Target, a single-stranded DNA-binding protein from an unclassified Pseudoalteromonas (possibly one domain of it): MSVIIEVMDTNNSHLPKPRTIKGKDGKADRVIYDQTAFAHLGGVFPVEMRLTHNDVSEVLEVGKYLLHPTSFKVGRFGGLEIDNFNMVLEPYTPAAK

Starting antibody Fv: VH: EVQLVESGGGLVQPGGSLRLSCAASGFTFSKYAMSWVRQAPGKGLEWVSVIGRFGSTYYADSVKGRFTISRHNSKNTLYLQMNSLRAEDTAVYYCARGRYYLDVWGQGTTVTVSS VL: DIVMTQSPSFLSASVGDRVTITCRASQGGIKYLLAWYQQKPGKAPKLLIYAADILQSGVPSRFSGSGSGTEFTLTISSLQPEDFATYYCQQNSGLSGITFGQGTKLEIK

The two are predicted to dock like this:
Amino acid sequence: MSVIIEVMDTNNSHLPKPRTIKGKDGKADRVIYDQTAFAHLGGVFPVEMRLTHNDVSEVLEVGKYLLHPTSFKVGRFGGLEIDNFNMVLEPYTPAAK
Amino acid sequence: EVQLVESGGGLVQPGGSLRLSCAASGFTFSKYAMSWVRQAPGKGLEWVSVIGRFGSTYYADSVKGRFTISRHNSKNTLYLQMNSLRAEDTAVYYCARGRYYLDVWGQGTTVTVSS
Amino acid sequence: DIVMTQSPSFLSASVGDRVTITCRASQGGIKYLLAWYQQKPGKAPKLLIYAADILQSGVPSRFSGSGSGTEFTLTISSLQPEDFATYYCQQNSGLSGITFGQGTKLEIK
């Protein structure tokens, strides 16, 4: 069982939106890419969320994805948390029948 | 560095078939969407097809049903199978890296469709 | 489909001139899809600007992009001899197809 993250073709929400992160200590500025997605969290409706990518090549296509277990970490107080720096999503292909 | 090298162009008769290849190097090929763009003699650029890193494919209407894009990630190679070729398919075909904007381009391979 | 129309189709200018090329989209909301390419004769295109106004790495600062809605511009602040080329704008939806403008040929006066 895993959380399903869905990228939808609605109002161009799936398209990458670049955002510049200012460099510090002489390092160059970086461009990161925000993408709107929807998390299926067990409720009736999926919940809008934001994916952030370090490179445009990481932007997901329209479709459904499984949140890979390596996307989680155990926090300093022992709780299970999302590792926001290492989120990994795999294409989800539902059974045909 | 990052390079794309196309091959497989040539002269072919109308209704014929041809397969183009694009050899990629200098980057992790499997992490990128890849595109084909063509340019007819004296004309502008025309996008042809894109294949995503997970294998989804999209085609321009002018080639849909006749052309098939594919990739072989372990060989770092992109392909374009062109069937039922027409005179209007005559162009230089470029391999390019990307889906949303094309940041690396090959030098192109020429396809001529003529009797 | 979004139609991209460039103007002018042909432009003659002198070294040192400020040059502006316009790209008009048939629909708005495409800023983050908008890119500009330079192509010299016998060569592959080269990405100059993406997301309408972000300079690609290695591109001289005399190039800039701007625009929103349906109208976008590429500006060369002081034309250099190596800038004589054909320029294309592009939108890309990622799903429904990628469209280039018809091109603007920039020649030396």
């Amino acid at each position: 069982m895993s959380v399903i993250i869905e990228v939808m073709d609605t109002n161009n929400s799936h398209l990458p939106k670049p955002r510049t992160i200012k460099g510090k200590d002489g390092k160059a500025d970086r461009v990161i890419y925000d993408q709107t997605a929807f998390a299926h969290l067990g409720g009736v409706f999926p919940v809008e969320m934001r994916l952030t990518h370090n490179d445009v090549s990481e932007v997901l296509e329209v479709g459904k994805y499984l949140l890979h277990p390596t996307s989680f970490k155990v926090g300093r107080f022992g709780g299970l948390e999302i590792d926001n720096f290492n989120m990994v999503l795999e294409p989800y292909t539902p059974a045909a029948k | 560095e990052v390079q794309l090298v196309e091959s497989g162009g040539g002269l072919v008769q109308p209704g014929g078939s041809l397969r183009l290849s694009c050899a990629a190097s200098g980057f992790t090929f499997s992490k990128y969407a890849m595109s084909w763009v063509r340019q007819a003699p004296g004309k502008g650029l025309e996008w042809v097809s894109v294949i995503g890193r997970f294998g989804s494919t999209y085609y321009a209407d002018s080639v849909k049903g006749r052309f098939t894009i594919s990739r072989h990630n372990s060989k770092n190679t992109l392909y374009l199978q062109m069937n039922s070729l027409r005179a209007e398919d005559t162009a230089v075909y470029y391999c390019a890296r990307g889906r949303y904007y094309l940041d690396v381009w090959g030098q192109g391979t020429t396809v001529t469709v003529s009797s | 489909d979004i139609v991209m129309t460039q103007s002018p189709s042909f432009l003659s200018a002198s070294v040192g001139d400020r040059v502006t090329i316009t790209c008009r989209a048939s629909q708005g909301g495409i800023k983050y899809l908008l890119a500009w390419y330079q192509q010299k004769p016998g060569k592959a295109p080269k990405l100059l600007i993406y997301a309408a106004d972000i300079l690609q790495s290695g591109v001289p600062s005399r190039f800039s992009g701007s625009g929103s809605g349906t109208e976008f511009t590429l500006t060369i602040s002081s034309l250099q001899p190596e800038d004589f080329a054909t320029y294309y704008c592009q939108q890309n939806s990622g799903l429904s197809g990628i469209t280039f403008g018809q091109g603007t040929k920039l020649e030396i006066k």

The site combines a stretch of the target around N12 and L15 to P18, strand residues V31, Y33, Y65, L89 and P91, and a segment from D55 to V62 that includes a short helix and the acidic E58 and E61. Initially, VH mainly covers that segment and VL the region near P18.

Antibody residues are marked VH or VL and numbered sequentially along each chain; unmarked residues belong to the target. All structures and effects on binding are computed estimates, untested by experiment.

## Step 1

Problem: What do VH S56→R / VL Y50→R, in CDR-H2 and the framework, do to the starting design?

Solution: The modelled interface improves, and both mutations are kept. VH S56 hydrogen-bonds to E61, whereas the longer arginine lies against this acidic residue and reaches the V62 backbone. VL R50 replaces glancing contacts with V31 and Y33 by a hydrogen bond to Y33. VL L95 leaves V62. Either arginine could account for the gain.

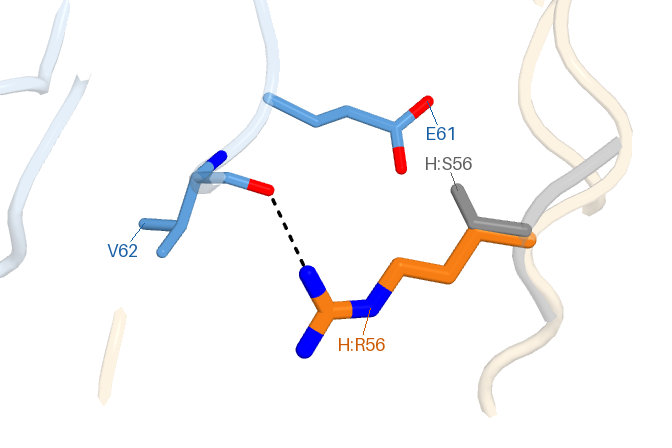
VH S56→R beside target E61 and V62, with the old side chain gray, the new one orange and target residues blue. Only one of the repeated predictions is pictured each time, with dashes for its possible hydrogen bonds; a bond that most other predictions lack is treated as absent in the text.

## Step 2

Problem: How does the best design so far respond to VH F54→P / VH Y100→N, in CDR-H2 and CDR-H3?

Solution: The modelled interface deteriorates sharply, and the pair is dropped. VH F54 normally covers Y65 and P91, while VH Y100 rests on P16, V56 and V59. The variant cannot be placed reliably, plausibly because both largely nonpolar patches lose their rings.

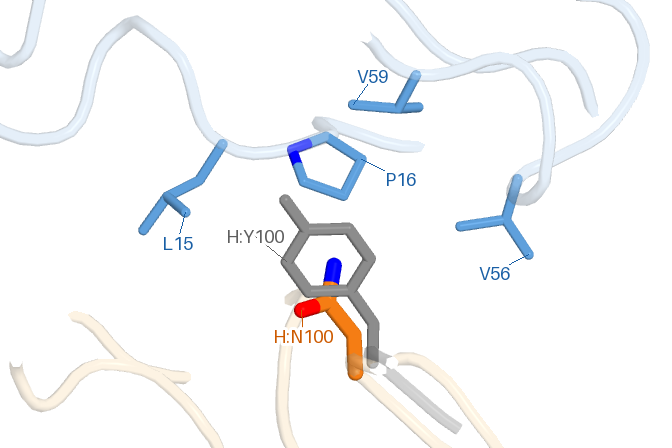
VH Y100→N, overlaid on the earlier pose, with target L15, P16, V56 and V59.

## Step 3

Problem: What follows from VH R56→N / VH Y58→F in CDR-H2, plus VL Y32→R in CDR-L1?

Solution: A weaker binder is expected, so none is kept. VH N56 preserves the arginine's contacts without its charge, and VH F58 loses a faint touch on E61. VL R32 retains only P18 of the tyrosine's P16, K17 and P18, and its charge may suit K17 poorly. VL I54 also leaves P18, while VL L95 finds D9.

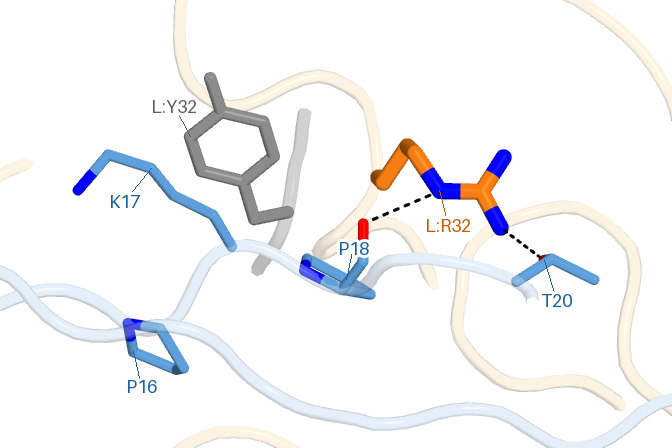
VL Y32→R near target P16, K17, P18 and T20.

## Step 4

Problem: Where does the combination VL Y32→D / VL R50→Y lead?

Solution: Predicted binding is about unchanged, and the best design so far stands. VL D32 only grazes P18, VL I54 loses it, and VL Y50 trades the Y33 hydrogen bond for contact with V31. New contacts may compensate: VH Y101 meets Y33, and VL K31 leans on L15 and hydrogen-bonds to its backbone.

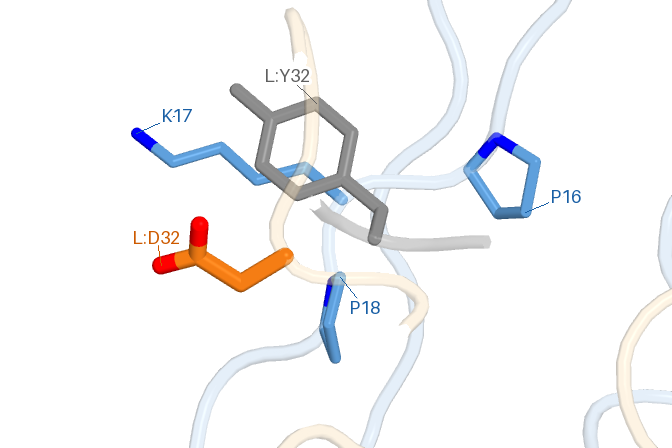
VL Y32→D near target P16, K17 and P18.

## Step 5

Problem: What happens when VH R56→S accompanies VH Y100→L / VH Y101→F in CDR-H3?

Solution: The modelled interface deteriorates, and the set is discarded. VH L100 holds P16 and V59 but misses V56, which VH F101 still touches. The serine hydrogen-bonds to E61 without reaching V62, and VH R53 loses its bond to the S57 backbone. Shorter reach at VH 56 and VH 100 may be responsible.

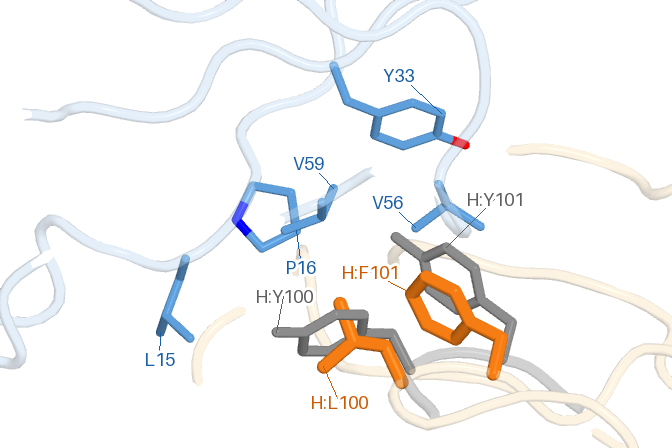
VH Y100→L / VH Y101→F with target L15, P16, Y33, V56 and V59.

## Step 6

Problem: How do VL I30→N / VL L33→E / VL I54→V, across CDR-L1 and CDR-L2, affect binding?

Solution: This variant is expected to be a much weaker binder and is set aside. VL N30 gives up N12 and L15, VL E33 keeps L15 but loses P16, and VL V54 falls short of P18 and V31. Polar or smaller side chains probably serve this greasy surface badly. VH R53 again loses its S57 bond, though VL L95 gains D9.

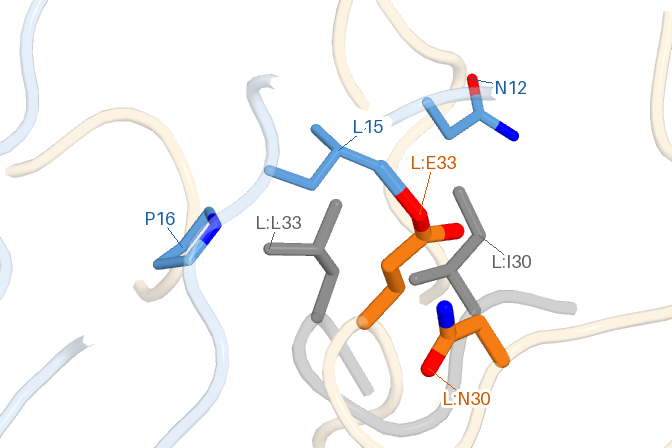
VL L33→E / VL I30→N near target N12, L15 and P16.

## Step 7

Problem: What is the effect of VH Y58→K / VH Y100→I / VL R50→Y?

Solution: Predicted binding weakens, so nothing carries forward. VH I100 touches P16 alone, leaving V56 and V59, which suggests that hydrophobicity without the ring's reach is insufficient. VH K58 makes no lasting contact despite nearby E61, and VL Y50 cannot hold the Y33 hydrogen bond.

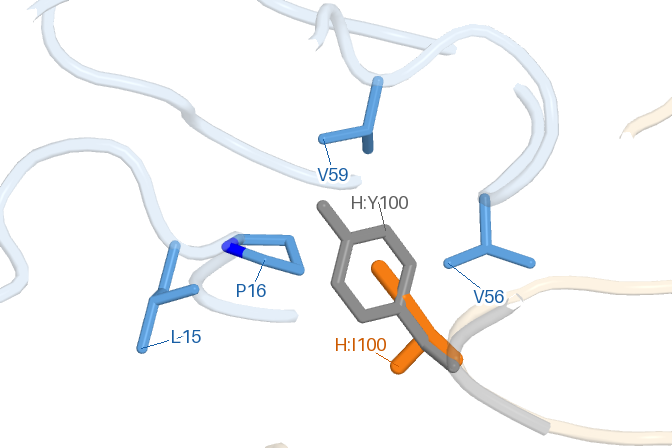
VH Y100→I with target L15, P16, V56 and V59.

## Step 8

Problem: How does the design fare with VH Y101→W / VL G29→V / VL N92→Y, in CDR-H3, CDR-L1 and CDR-L3?

Solution: It is expected to be a stronger binder and becomes the best design so far. The broader ring of VH W101 keeps V56 and adds Y33. VL Y92 now brushes L15, while VL 29 stays clear of the target. Tryptophan is the likeliest contributor, though it is not tested alone.

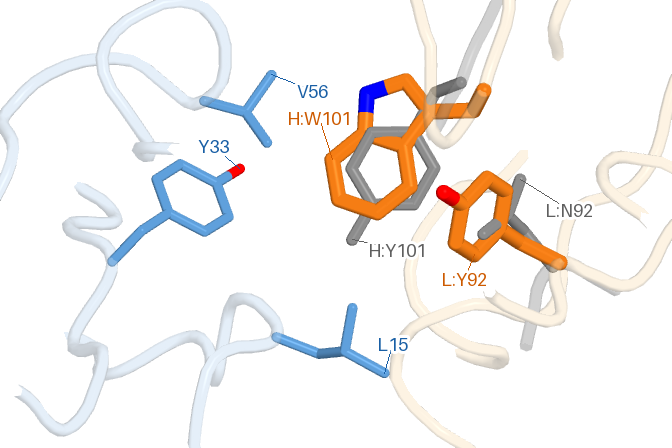
VH Y101→W / VL N92→Y with target L15, Y33 and V56.

## Step 9

Problem: What comes of VH Y32→M in CDR-H1, joined by VH Y100→R / VL Y32→G?

Solution: The modelled interface deteriorates severely, and all three are rejected. No dependable binding position emerges. The tyrosines cover, respectively, S57, the P16, V56 and V59 patch, and K17 and P18. Removing these rings while offering a charge to a nonpolar patch is a plausible cause.

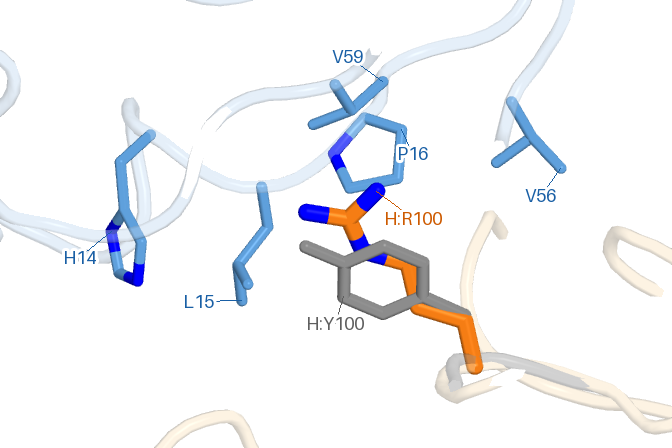
VH Y100→R, overlaid on the earlier pose, with target H14, L15, P16, V56 and V59.

## Step 10

Problem: How do VH R53→K / VH Y58→V in CDR-H2 and VL L33→M compare with the best design so far?

Solution: The modelled interface holds roughly level, and the mutations are not adopted. VH K53 keeps the S57 backbone bond but loses E58, VH V58 stops touching E61, and VH R56 loses its V62 bond. Methionine, nonpolar like leucine, still covers L15 and P16. The contacts do not explain why the losses cost so little.

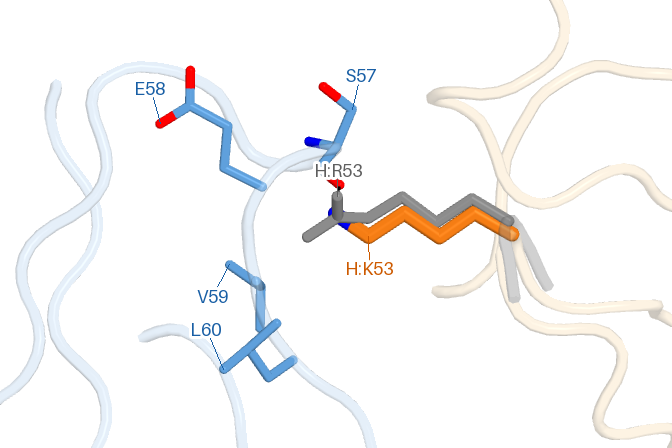
VH R53→K beside target S57, E58, V59 and L60.

## Step 11

Problem: What do VH R56→S / VH W101→F / VL R50→Y do together?

Solution: Much weaker binding is predicted, so the earlier residues stay. VH R56 by now forms a salt bridge with E61; serine offers only a hydrogen bond and misses V62. VH F101 loses Y33 and V56, and VL Y50 exchanges its Y33 bond for contact with V31. VL Y32 gains L15, apparently too little to compensate.

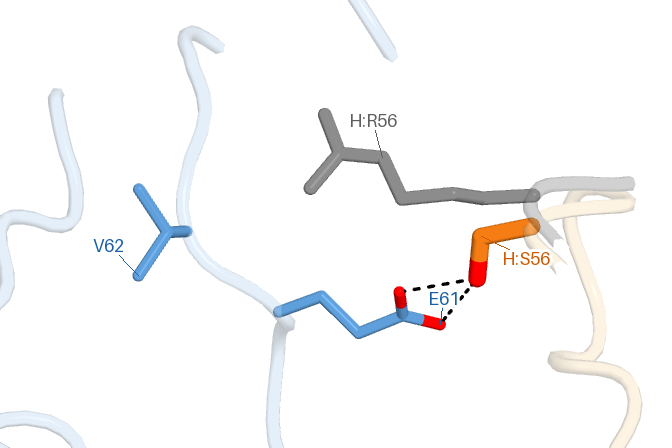
VH R56→S beside target E61 and V62.

## Step 12

Problem: How does VH R99→K in CDR-H3 work out alongside VL Y32→H / VL R50→Y?

Solution: The modelled interface deteriorates, and the variant is dropped. VL H32 keeps K17 and P18 and adds packing and a backbone hydrogen bond at P16. However, VH K99 loses the salt bridge and only skims E61, and VL Y50 forfeits the Y33 bond. Charge alone may not replace arginine's broad, forked tip.

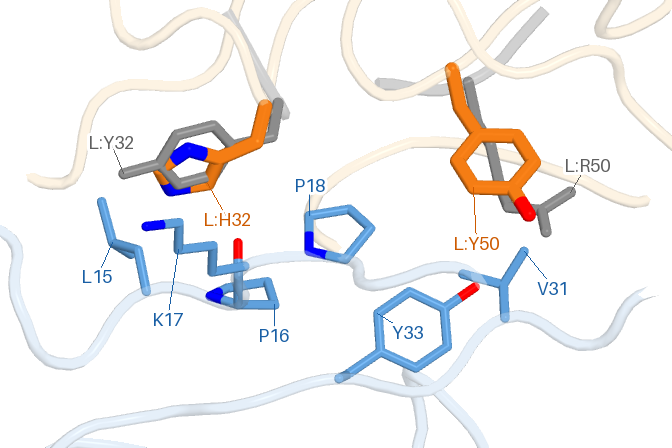
VL Y32→H / VL R50→Y with target L15, P16, K17, P18, V31 and Y33.

## Step 13

Problem: What results from pairing VH R56→S with VL I30→K?

Solution: The design is expected to be a weaker binder, and neither mutation is retained. Serine again gives up the E61 salt bridge and V62 bond, while VL K30 only grazes N12, where isoleucine sits snugly. Both losses could contribute.

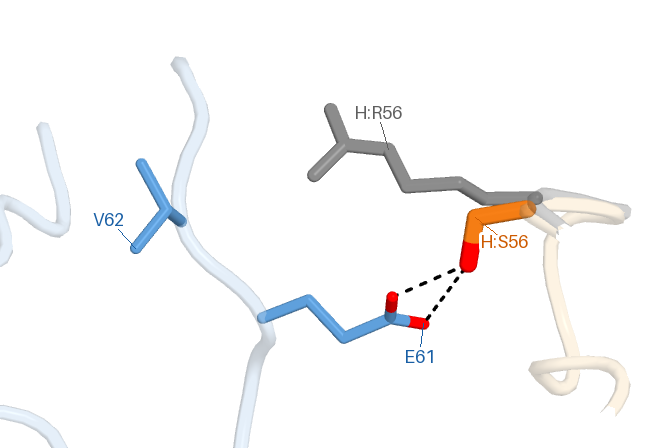
VH R56→S near target E61 and V62.

## Step 14

Problem: How does the interface take VL I30→T / VL Y32→W / VL Y92→M?

Solution: It deteriorates greatly in the model, so the set is abandoned. VL T30 loses N12, VL W32 merely matches tyrosine at K17 and P18, and VL M92 still brushes L15. VL L95 gains H14. Across the site, VH R56 and VH R99 both lose their E61 salt bridges, perhaps because the antibody shifts.

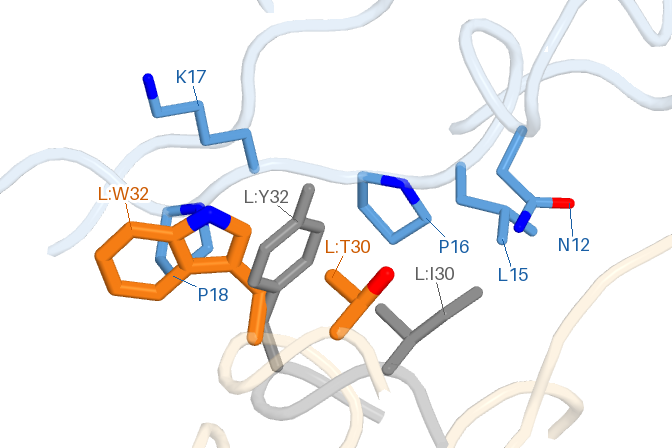
VL Y32→W / VL I30→T with target N12, L15, P16, K17 and P18.

## Step 15

Problem: What changes with VH W101→F and the CDR-L3 mutations VL Y92→N / VL G97→P?

Solution: Predicted binding declines, and the best design so far remains. The smaller VH F101 keeps V56 but misses Y33, a likely cost. VL N92 leaves L15, and VL 97 has no stable contact either way. VH R53 also loses its S57 bond, and VH R99 lies less closely against E61.

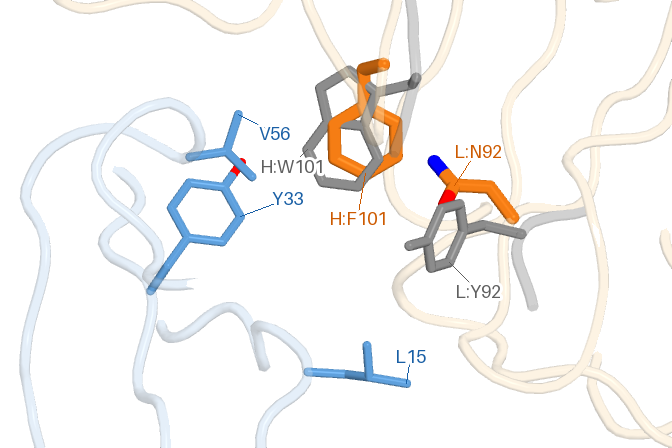
VH W101→F / VL Y92→N with target L15, Y33 and V56.

## Step 16

Problem: What do VH Y32→F / VL I30→Y / VL K31→D bring?

Solution: The modelled interface improves, and all three are kept. Where isoleucine touches only N12, VL Y30 spreads over N12, L15 and P16 and hydrogen-bonds to the backbone of the latter two. It probably drives the gain, since VH F32 simply preserves the S57 contact and VL 31 makes no lasting contact before or after.

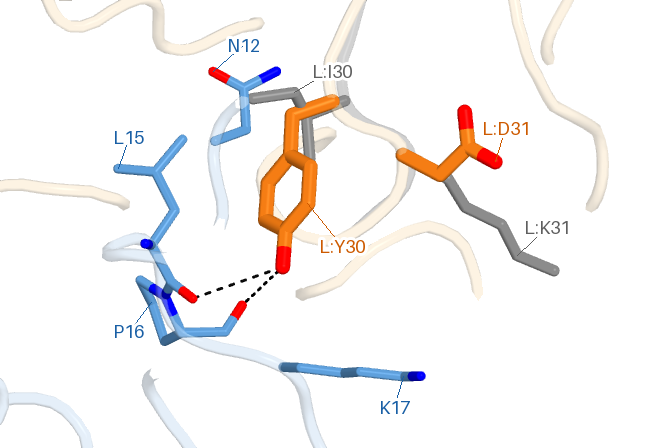
VL I30→Y / VL K31→D with target N12, L15, P16 and K17.

## What the target wants

The best design overall combines steps 1, 8 and 16 and is expected to be a much stronger binder than the start: VH: EVQLVESGGGLVQPGGSLRLSCAASGFTFSKFAMSWVRQAPGKGLEWVSVIGRFGRTYYADSVKGRFTISRHNSKNTLYLQMNSLRAEDTAVYYCARGRYWLDVWGQGTTVTVSS VL: DIVMTQSPSFLSASVGDRVTITCRASQGVYDYLLAWYQQKPGKAPKLLIRAADILQSGVPSRFSGSGSGTEFTLTISSLQPEDFATYYCQQYSGLSGITFGQGTKLEIK

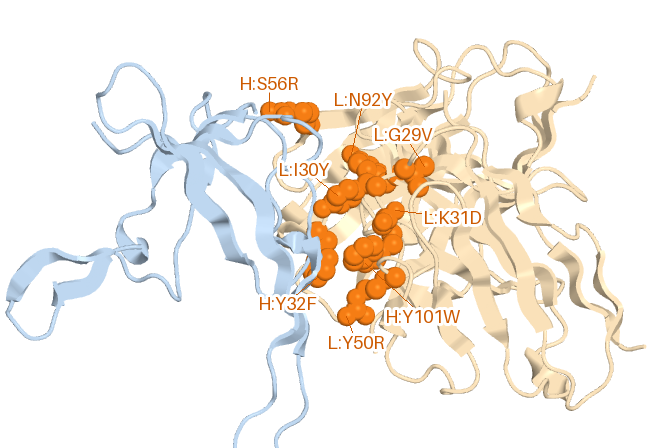
The whole final complex, with the target pale blue, the antibody pale orange and side chains that differ from the start as orange spheres.

Because mutations always come in groups, preferences at single positions are inferences. Around the acidic segment, the predictions favor arginines at VH 56 and VH 99, both forming salt bridges with E61, which VH Y58 also hydrogen-bonds in the final model. VH R53 binds the S57 and E58 backbone, though lysine appears tolerable there.

On the nonpolar patches, they favor large rings: VH Y100 over P16, V56 and V59, VH W101 across Y33 and V56, VH F54 on Y65 and P91, and VL Y30 along N12, L15 and P16. VL L33 and VL I54 add hydrophobic support. VL Y32 and VL R50 make useful contacts but can be replaced together at little predicted cost.

The predictions argue against shortening VH R56 or VH R99, shrinking VH W101, replacing VH Y100 with aliphatic or polar residues, and putting small polar or charged side chains at VL 30.